# Mutating a minibinder against a dioxygenase ferredoxin

The starting design is an 87-residue minibinder that lays its four strands against the ferredoxin subunit of 3-phenylpropionate/cinnamic acid dioxygenase from Alphaproteobacteria. All structures and outcomes here are computed predictions, and no binding has been measured.

Target sequence: MADHIICRTDEIAEGAARRVEIGGRVIAIFNLGHRFAAITNRCPHEGAELCHGKVAAFISADGPGDYRTEDEKIMVRCPWHGWEFDLANGRSYCDPNRMRVKTFDVEVKPGETLAEGPYQAEIFEVRTEDDYVVLSI

Starting binder: RFLGDRDRGQFTASYRELRDLFRELSDDADRKIRRLDRLRDRDDEDDDIEAIPLELRDGRFAYNFRIFYSPREDLFFVNYQRYRLRR

Binder strands 2 and 3 meet the target's F58–Y67 stretch, with binder P53 and N64 against target Y67. Strands 1 and 4 reach the target's W80–W83 segment and its Y93 and C94. Salt bridges link binder R66 to target E84, and binder D48 to target K54 and R77.

Mutations are always in the binder. Each mutant is made from and compared with the baseline, the best design so far.

## Q10H+Y83E

Q10 hydrogen-bonds to the backbone of target H81 and rests on W83 and C94. Binder Y83 bonds to the target's A61 backbone and covers G63 and P64. The mutant is predicted to bind far worse, with no reliable placement. A carboxylate is probably a poor replacement for a ring over glycine and proline, though either mutation could be responsible.

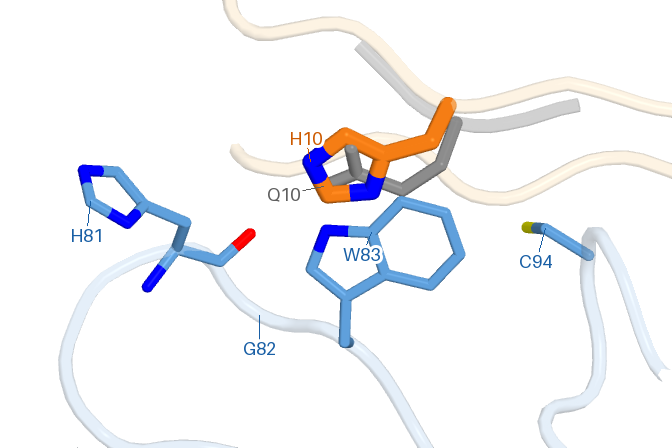
Q10H beside target H81, G82, W83 and C94, with the old side chain gray, the new one orange and target residues blue. Here and below, any dashes link polar atoms that lie close in one sampled model; the text counts only contacts that most of the models share.

## R66P+Y83E

Y83E is now paired with a mutation at R66, which lies against target F58 and I59 while bridging to E84. Predicted binding is far worse, and the arrangement of the complex is uncertain. Proline removes the charge and a backbone NH, so it may also distort strand 3.

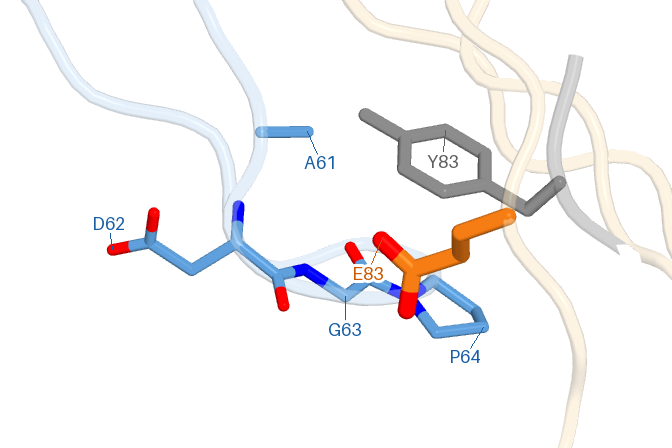
Y83E beside target A61, D62, G63 and P64.

## D48H+R66S

D48 pairs with target K54 and R77, and R66 with target E84. This mutant is also predicted to bind far worse. No dependable pose emerges, plausibly because charge pairing is removed at both sites.

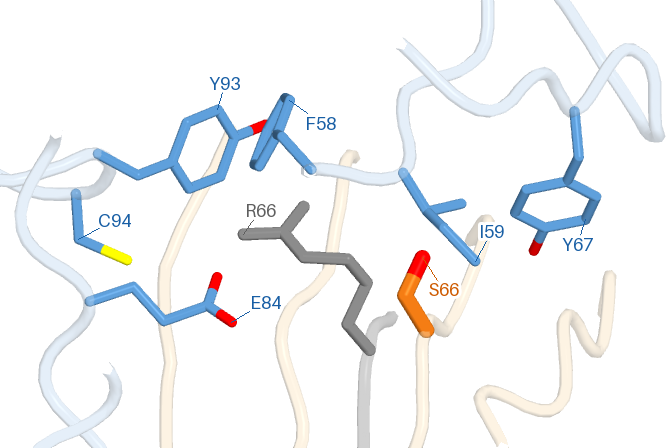
R66S with target F58, I59, Y67 and E84.

## F65Y+F77R

F65 makes a backbone hydrogen bond to target Y67, while F77 lies on target W80, H81 and G82. The prediction is for far worse binding, without a trustworthy pose. Tyrosine could still make the backbone bond, so suspicion falls on trading the F77 ring for a charge.

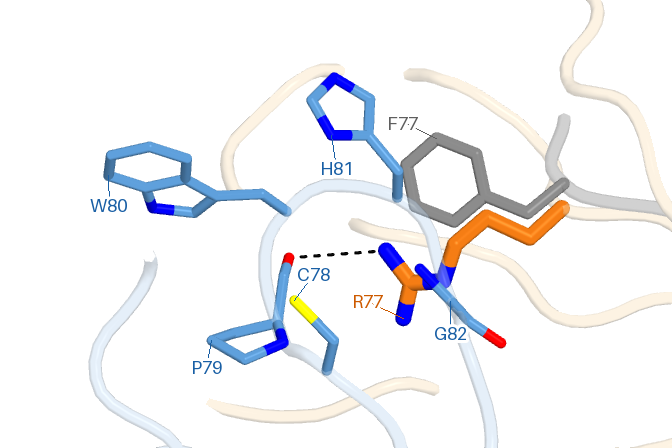
F77R near target P79, W80, H81 and G82.

## F65I+F77E

The same positions, facing target Y67 and W80–G82, now take isoleucine and glutamate. Again the binder is predicted to bind far worse and cannot be placed with confidence. Both charges fare badly at position 77, suggesting a need for a nonpolar side chain, although F65 changes each time too.

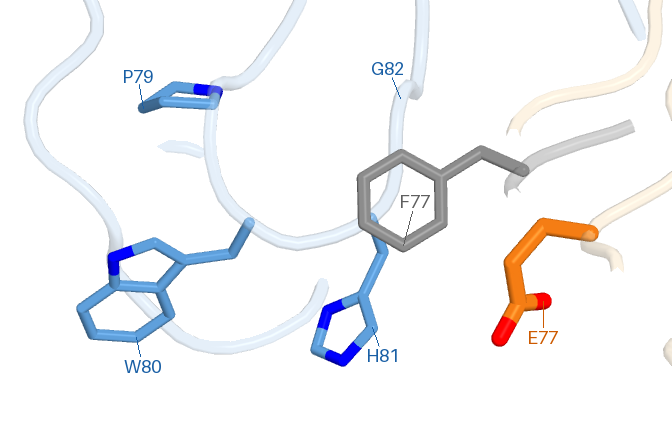
F77E near target P79, W80, H81 and G82.

## Q10R+A51F

Q10 contacts target H81, W83 and C94, and the methyl group of A51 touches target Y67. The mutant is predicted to bind better and becomes the baseline.

R10 keeps the glutamine's contacts, while F51 spans target I59 and Y67. Binder I49 shifts from target I59 to R77, binder D47 gains a salt bridge to that arginine, and R66 bonds to the target's I59 backbone. Salt bridges to target D95 and K54 are lost. Fuller coverage of the hydrophobic patch is a likely benefit, but neither mutation is tested alone.

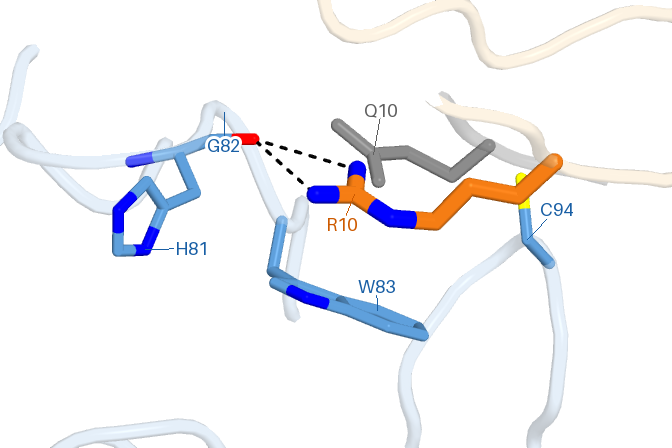
Q10R beside target H81, G82, W83 and C94.

## F51Y+I52K

F51 covers target I59 and Y67, and I52 only brushes the latter. Binding is predicted to be far worse. Neither new residue holds a steady contact, and the flanking I49 and P53 lose their packing on target R77 and G65. The added hydroxyl, the added charge or both may loosen strand 2 from the target.

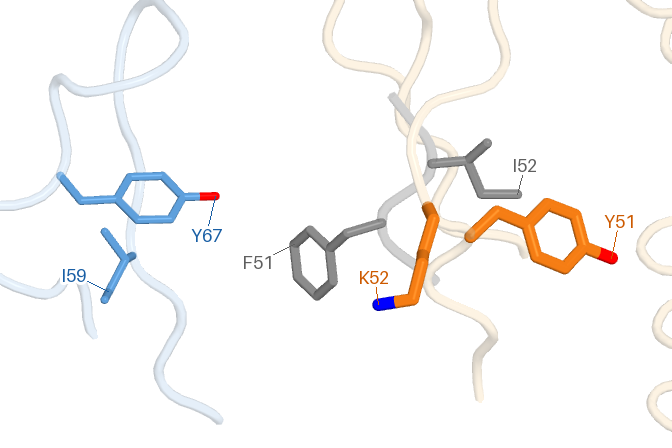
F51Y+I52K with target I59 and Y67.

## F51L+R66T

F51 sits on target I59 and Y67, while R66 engages target F58, I59 and E84. The pair is predicted to bind worse. L51 keeps both of the ring's partners, but T66 merely grazes target Y67, and binder F68 leaves target W80 and H81. Losing the arginine's reach and charge seems the likelier cause.

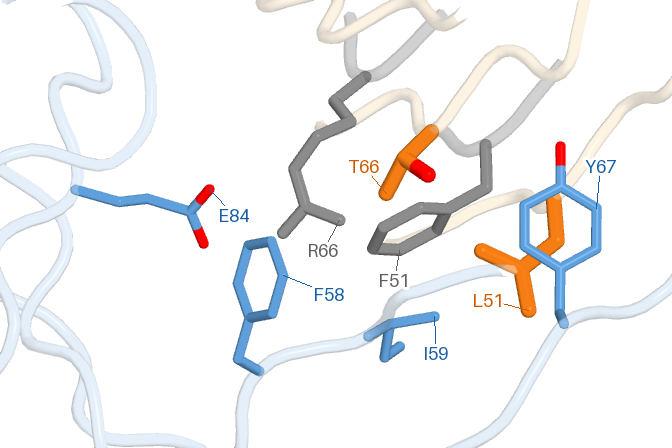
F51L+R66T with target F58, I59, Y67 and E84.

## R72E+E73D

In a binder loop, R72 lightly touches target W80, and E73 hydrogen-bonds to target H81 near the like charge of target E46. Predicted binding gets worse. E72 has no lasting contact, D73 only skims H81, and binder D46 loses its backbone bond to target K54. Extra negative charge near a target glutamate may push the loop away.

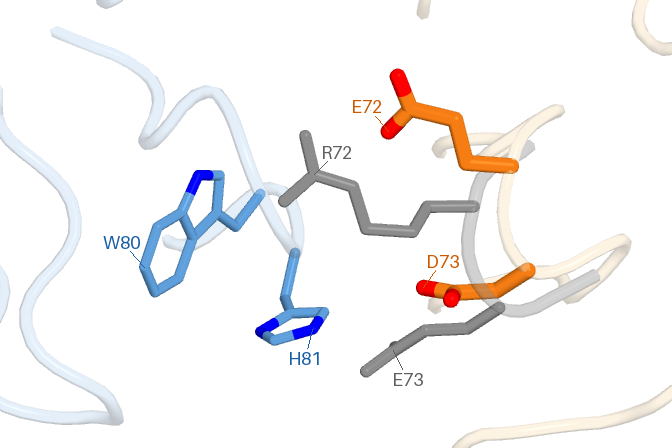
R72E+E73D beside target W80 and H81.

## F51N+R66N

Asparagines replace the ring on target I59 and Y67 and the arginine paired with target E84. This mutant is predicted to bind far worse, and its position on the target is unresolved. Short, neutral amides probably supply neither the hydrophobic cover nor the charge that these sites favor.

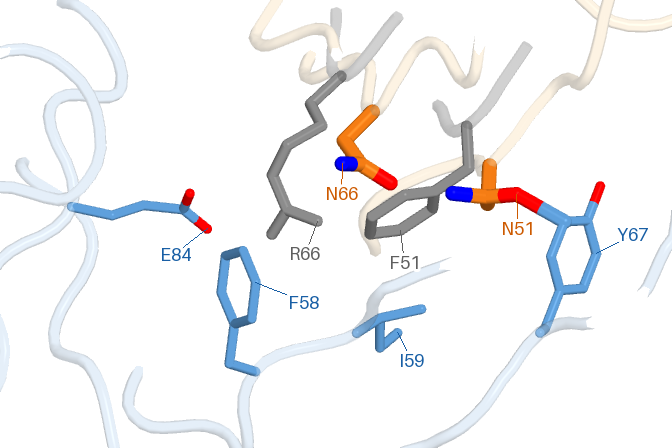
F51N+R66N with target F58, I59, Y67 and E84.

## R10Y+S70F

R10 bonds to the target's H81 backbone and lies along W83 and C94, while S70 just reaches target W80. The computed result is far worse binding.

Y10 contacts target W83, C94 and D95 but lacks the hydrogen bond. F70 settles on target W80 and H81, while binder F68 loses W80, and some contacts with target K54 and R77 also go. The new rings may displace existing interactions, though the contacts do not fully explain so large a drop.

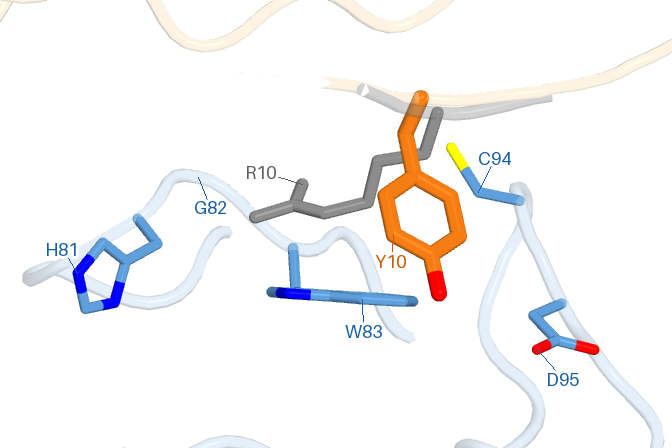
R10Y beside target H81, W83, C94 and D95.

## R10V+P53N

R10 reaches target H81, W83 and C94, and P53 nestles against target G65 and Y67. The mutant is predicted to bind far worse, with no credible docking. Valine is short and has no side-chain hydrogen-bond donor, and asparagine lacks proline's nonpolar ring. Either loss could matter.

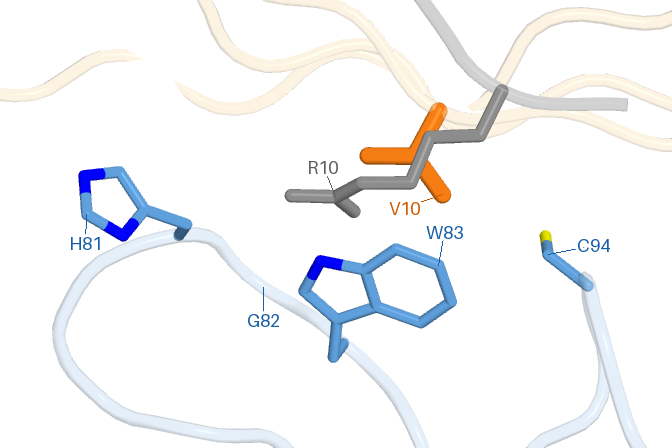
R10V beside target H81, G82, W83 and C94.

## R8K+L85W

R8 lies on target Y93 and bonds to its backbone, while L85 is in marginal contact with target P64. Predicted binding is essentially unchanged, so the baseline stays. K8 reproduces the arginine's contacts. W85 covers target G63 and P64, but binder N64 loses its bonds to target G63 and G65 and its contact with Y67. The gains and losses may cancel.

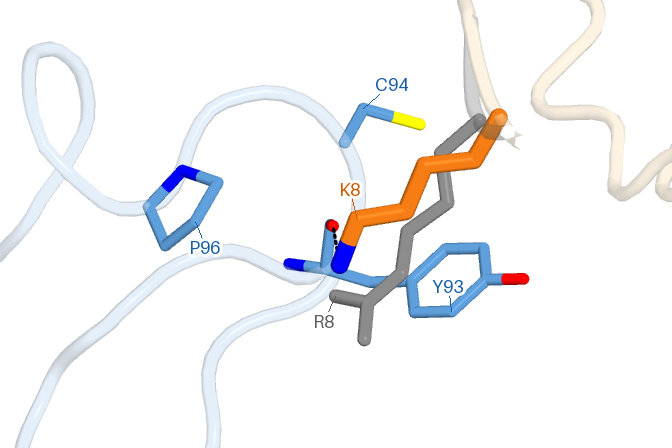
R8K beside target Y93, C94 and P96.

## E73D+Y83F

E73 bonds to target H81 close to target E46. In this baseline, Y83 touches target A61 and bonds to its backbone. The mutant is predicted to bind better, and both mutations carry forward.

F83 lies over target D62, G63 and P64, perhaps freed to settle there by losing the hydroxyl. The shorter D73 keeps the H81 bond without the close like charge, and binder S70 gains a bond to the target's W80 backbone. Either mutation may help. The result also points to R72E as the likelier problem in R72E+E73D.

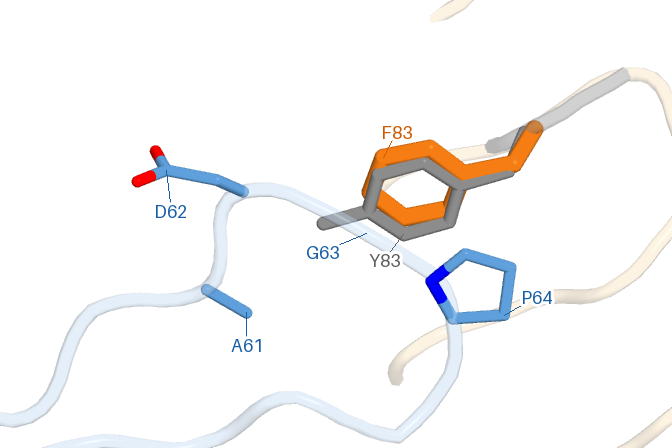
Y83F with target A61, D62, G63 and P64, with the old binder laid onto the new pose.

## I67V+N79Q

Binder I67 has no steady target contact, and N79 touches target C94. Predicted binding is better, making this the new baseline. V67 still makes no lasting contact, while Q79 reaches both target Y93 and C94, and R10 regains a contact with C94 lost in the previous step. Glutamine's extra methylene may improve the fit, although an indirect effect of V67 remains possible.

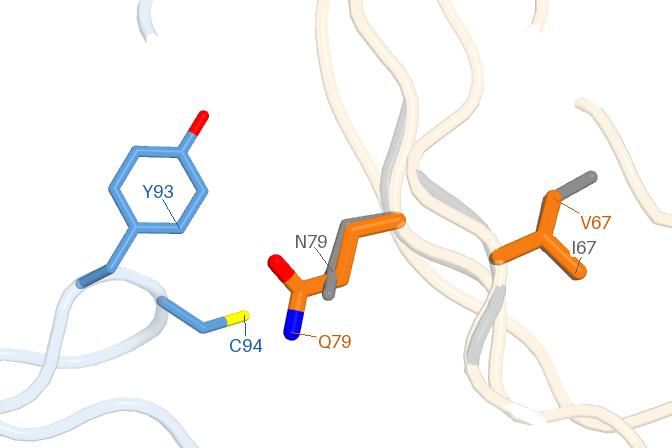
I67V+N79Q with target Y93 and C94.

## R66V+F68H

R66 now contacts target F58, I59, E84 and Y93, and F68 lies among target R77, W80, H81 and G82. The mutant is predicted to bind far worse. V66 touches only target Y67, H68 scarcely reaches target R77, and binder D44 and D46 lose their backbone bonds to target K54. Strand 3 appears to have lost its central anchors.

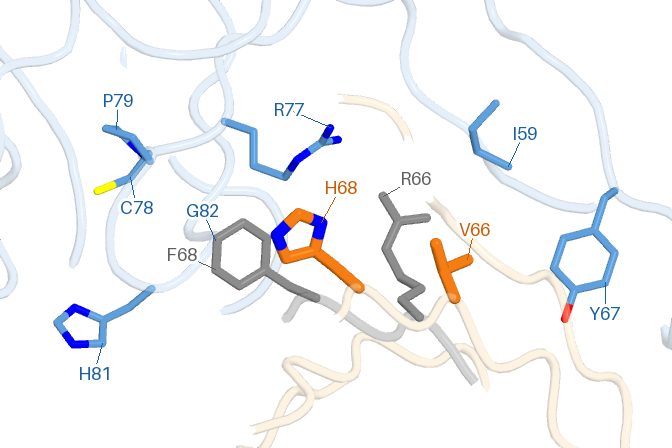
R66V+F68H with target I59, Y67, R77, H81 and G82.

## R72I+Q79F

R72 rests on target W80, and Q79 on target Y93 and C94. This pair is predicted to bind worse. I72 loses hold of W80, as does binder S70, while F79 keeps target C94 but trades Y93 for G82 and W83. The ring's new packing apparently does not offset those losses.

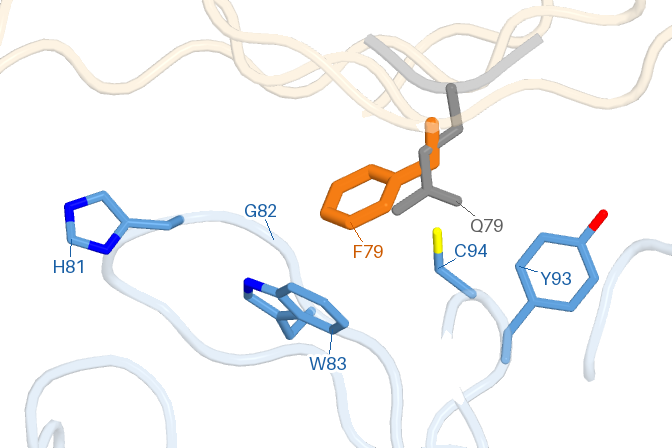
Q79F with target H81, G82, W83, Y93 and C94.

## Q10R+A51F+I67V+E73D+N79Q+Y83F

The best design overall carries these mutations. It is predicted to bind far better than the start, with a confidently modelled interface.

Final binder: RFLGDRDRGRFTASYRELRDLFRELSDDADRKIRRLDRLRDRDDEDDDIEFIPLELRDGRFAYNFRVFYSPRDDLFFVQYQRFRLRR

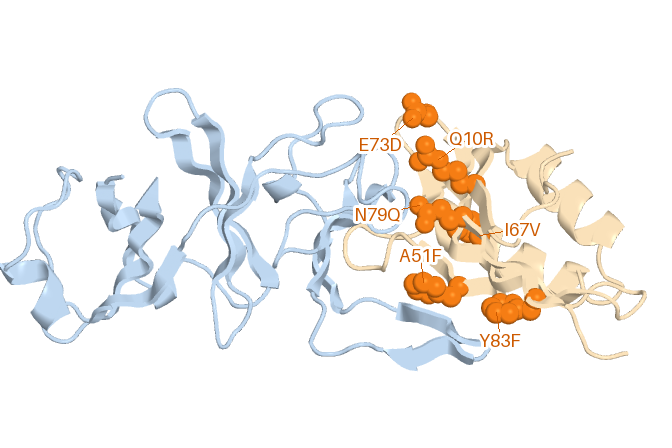
The final complex, with the target pale blue, the binder pale orange and side chains that differ from the start as orange spheres.

## What this target wants

The predictions favor a sheet with nonpolar rings around a long, positive side chain. Binder R66 pairs with target E84, and every mutant replacing it fares worse. Phenylalanine suits position 51 over target I59 and Y67, positions 68 and 77 at the target's W80–G82 segment, and position 83 over target D62–P64.

Around these, the predictions favor long, flexible polar side chains at binder positions 10 and 79, next to target C94. They also favor keeping P53 and N64 against target G65 and Y67, the acidic binder loop beside target K54 and R77, and R72 and D73 at target W80 and H81.

Because mutations come in pairs, individual preferences remain inferences. The predictions argue against charges at binder positions 77 and 83, polar groups at 51, rings or valine at 10, replacing the arginine at 72, and shorter side chains at 66.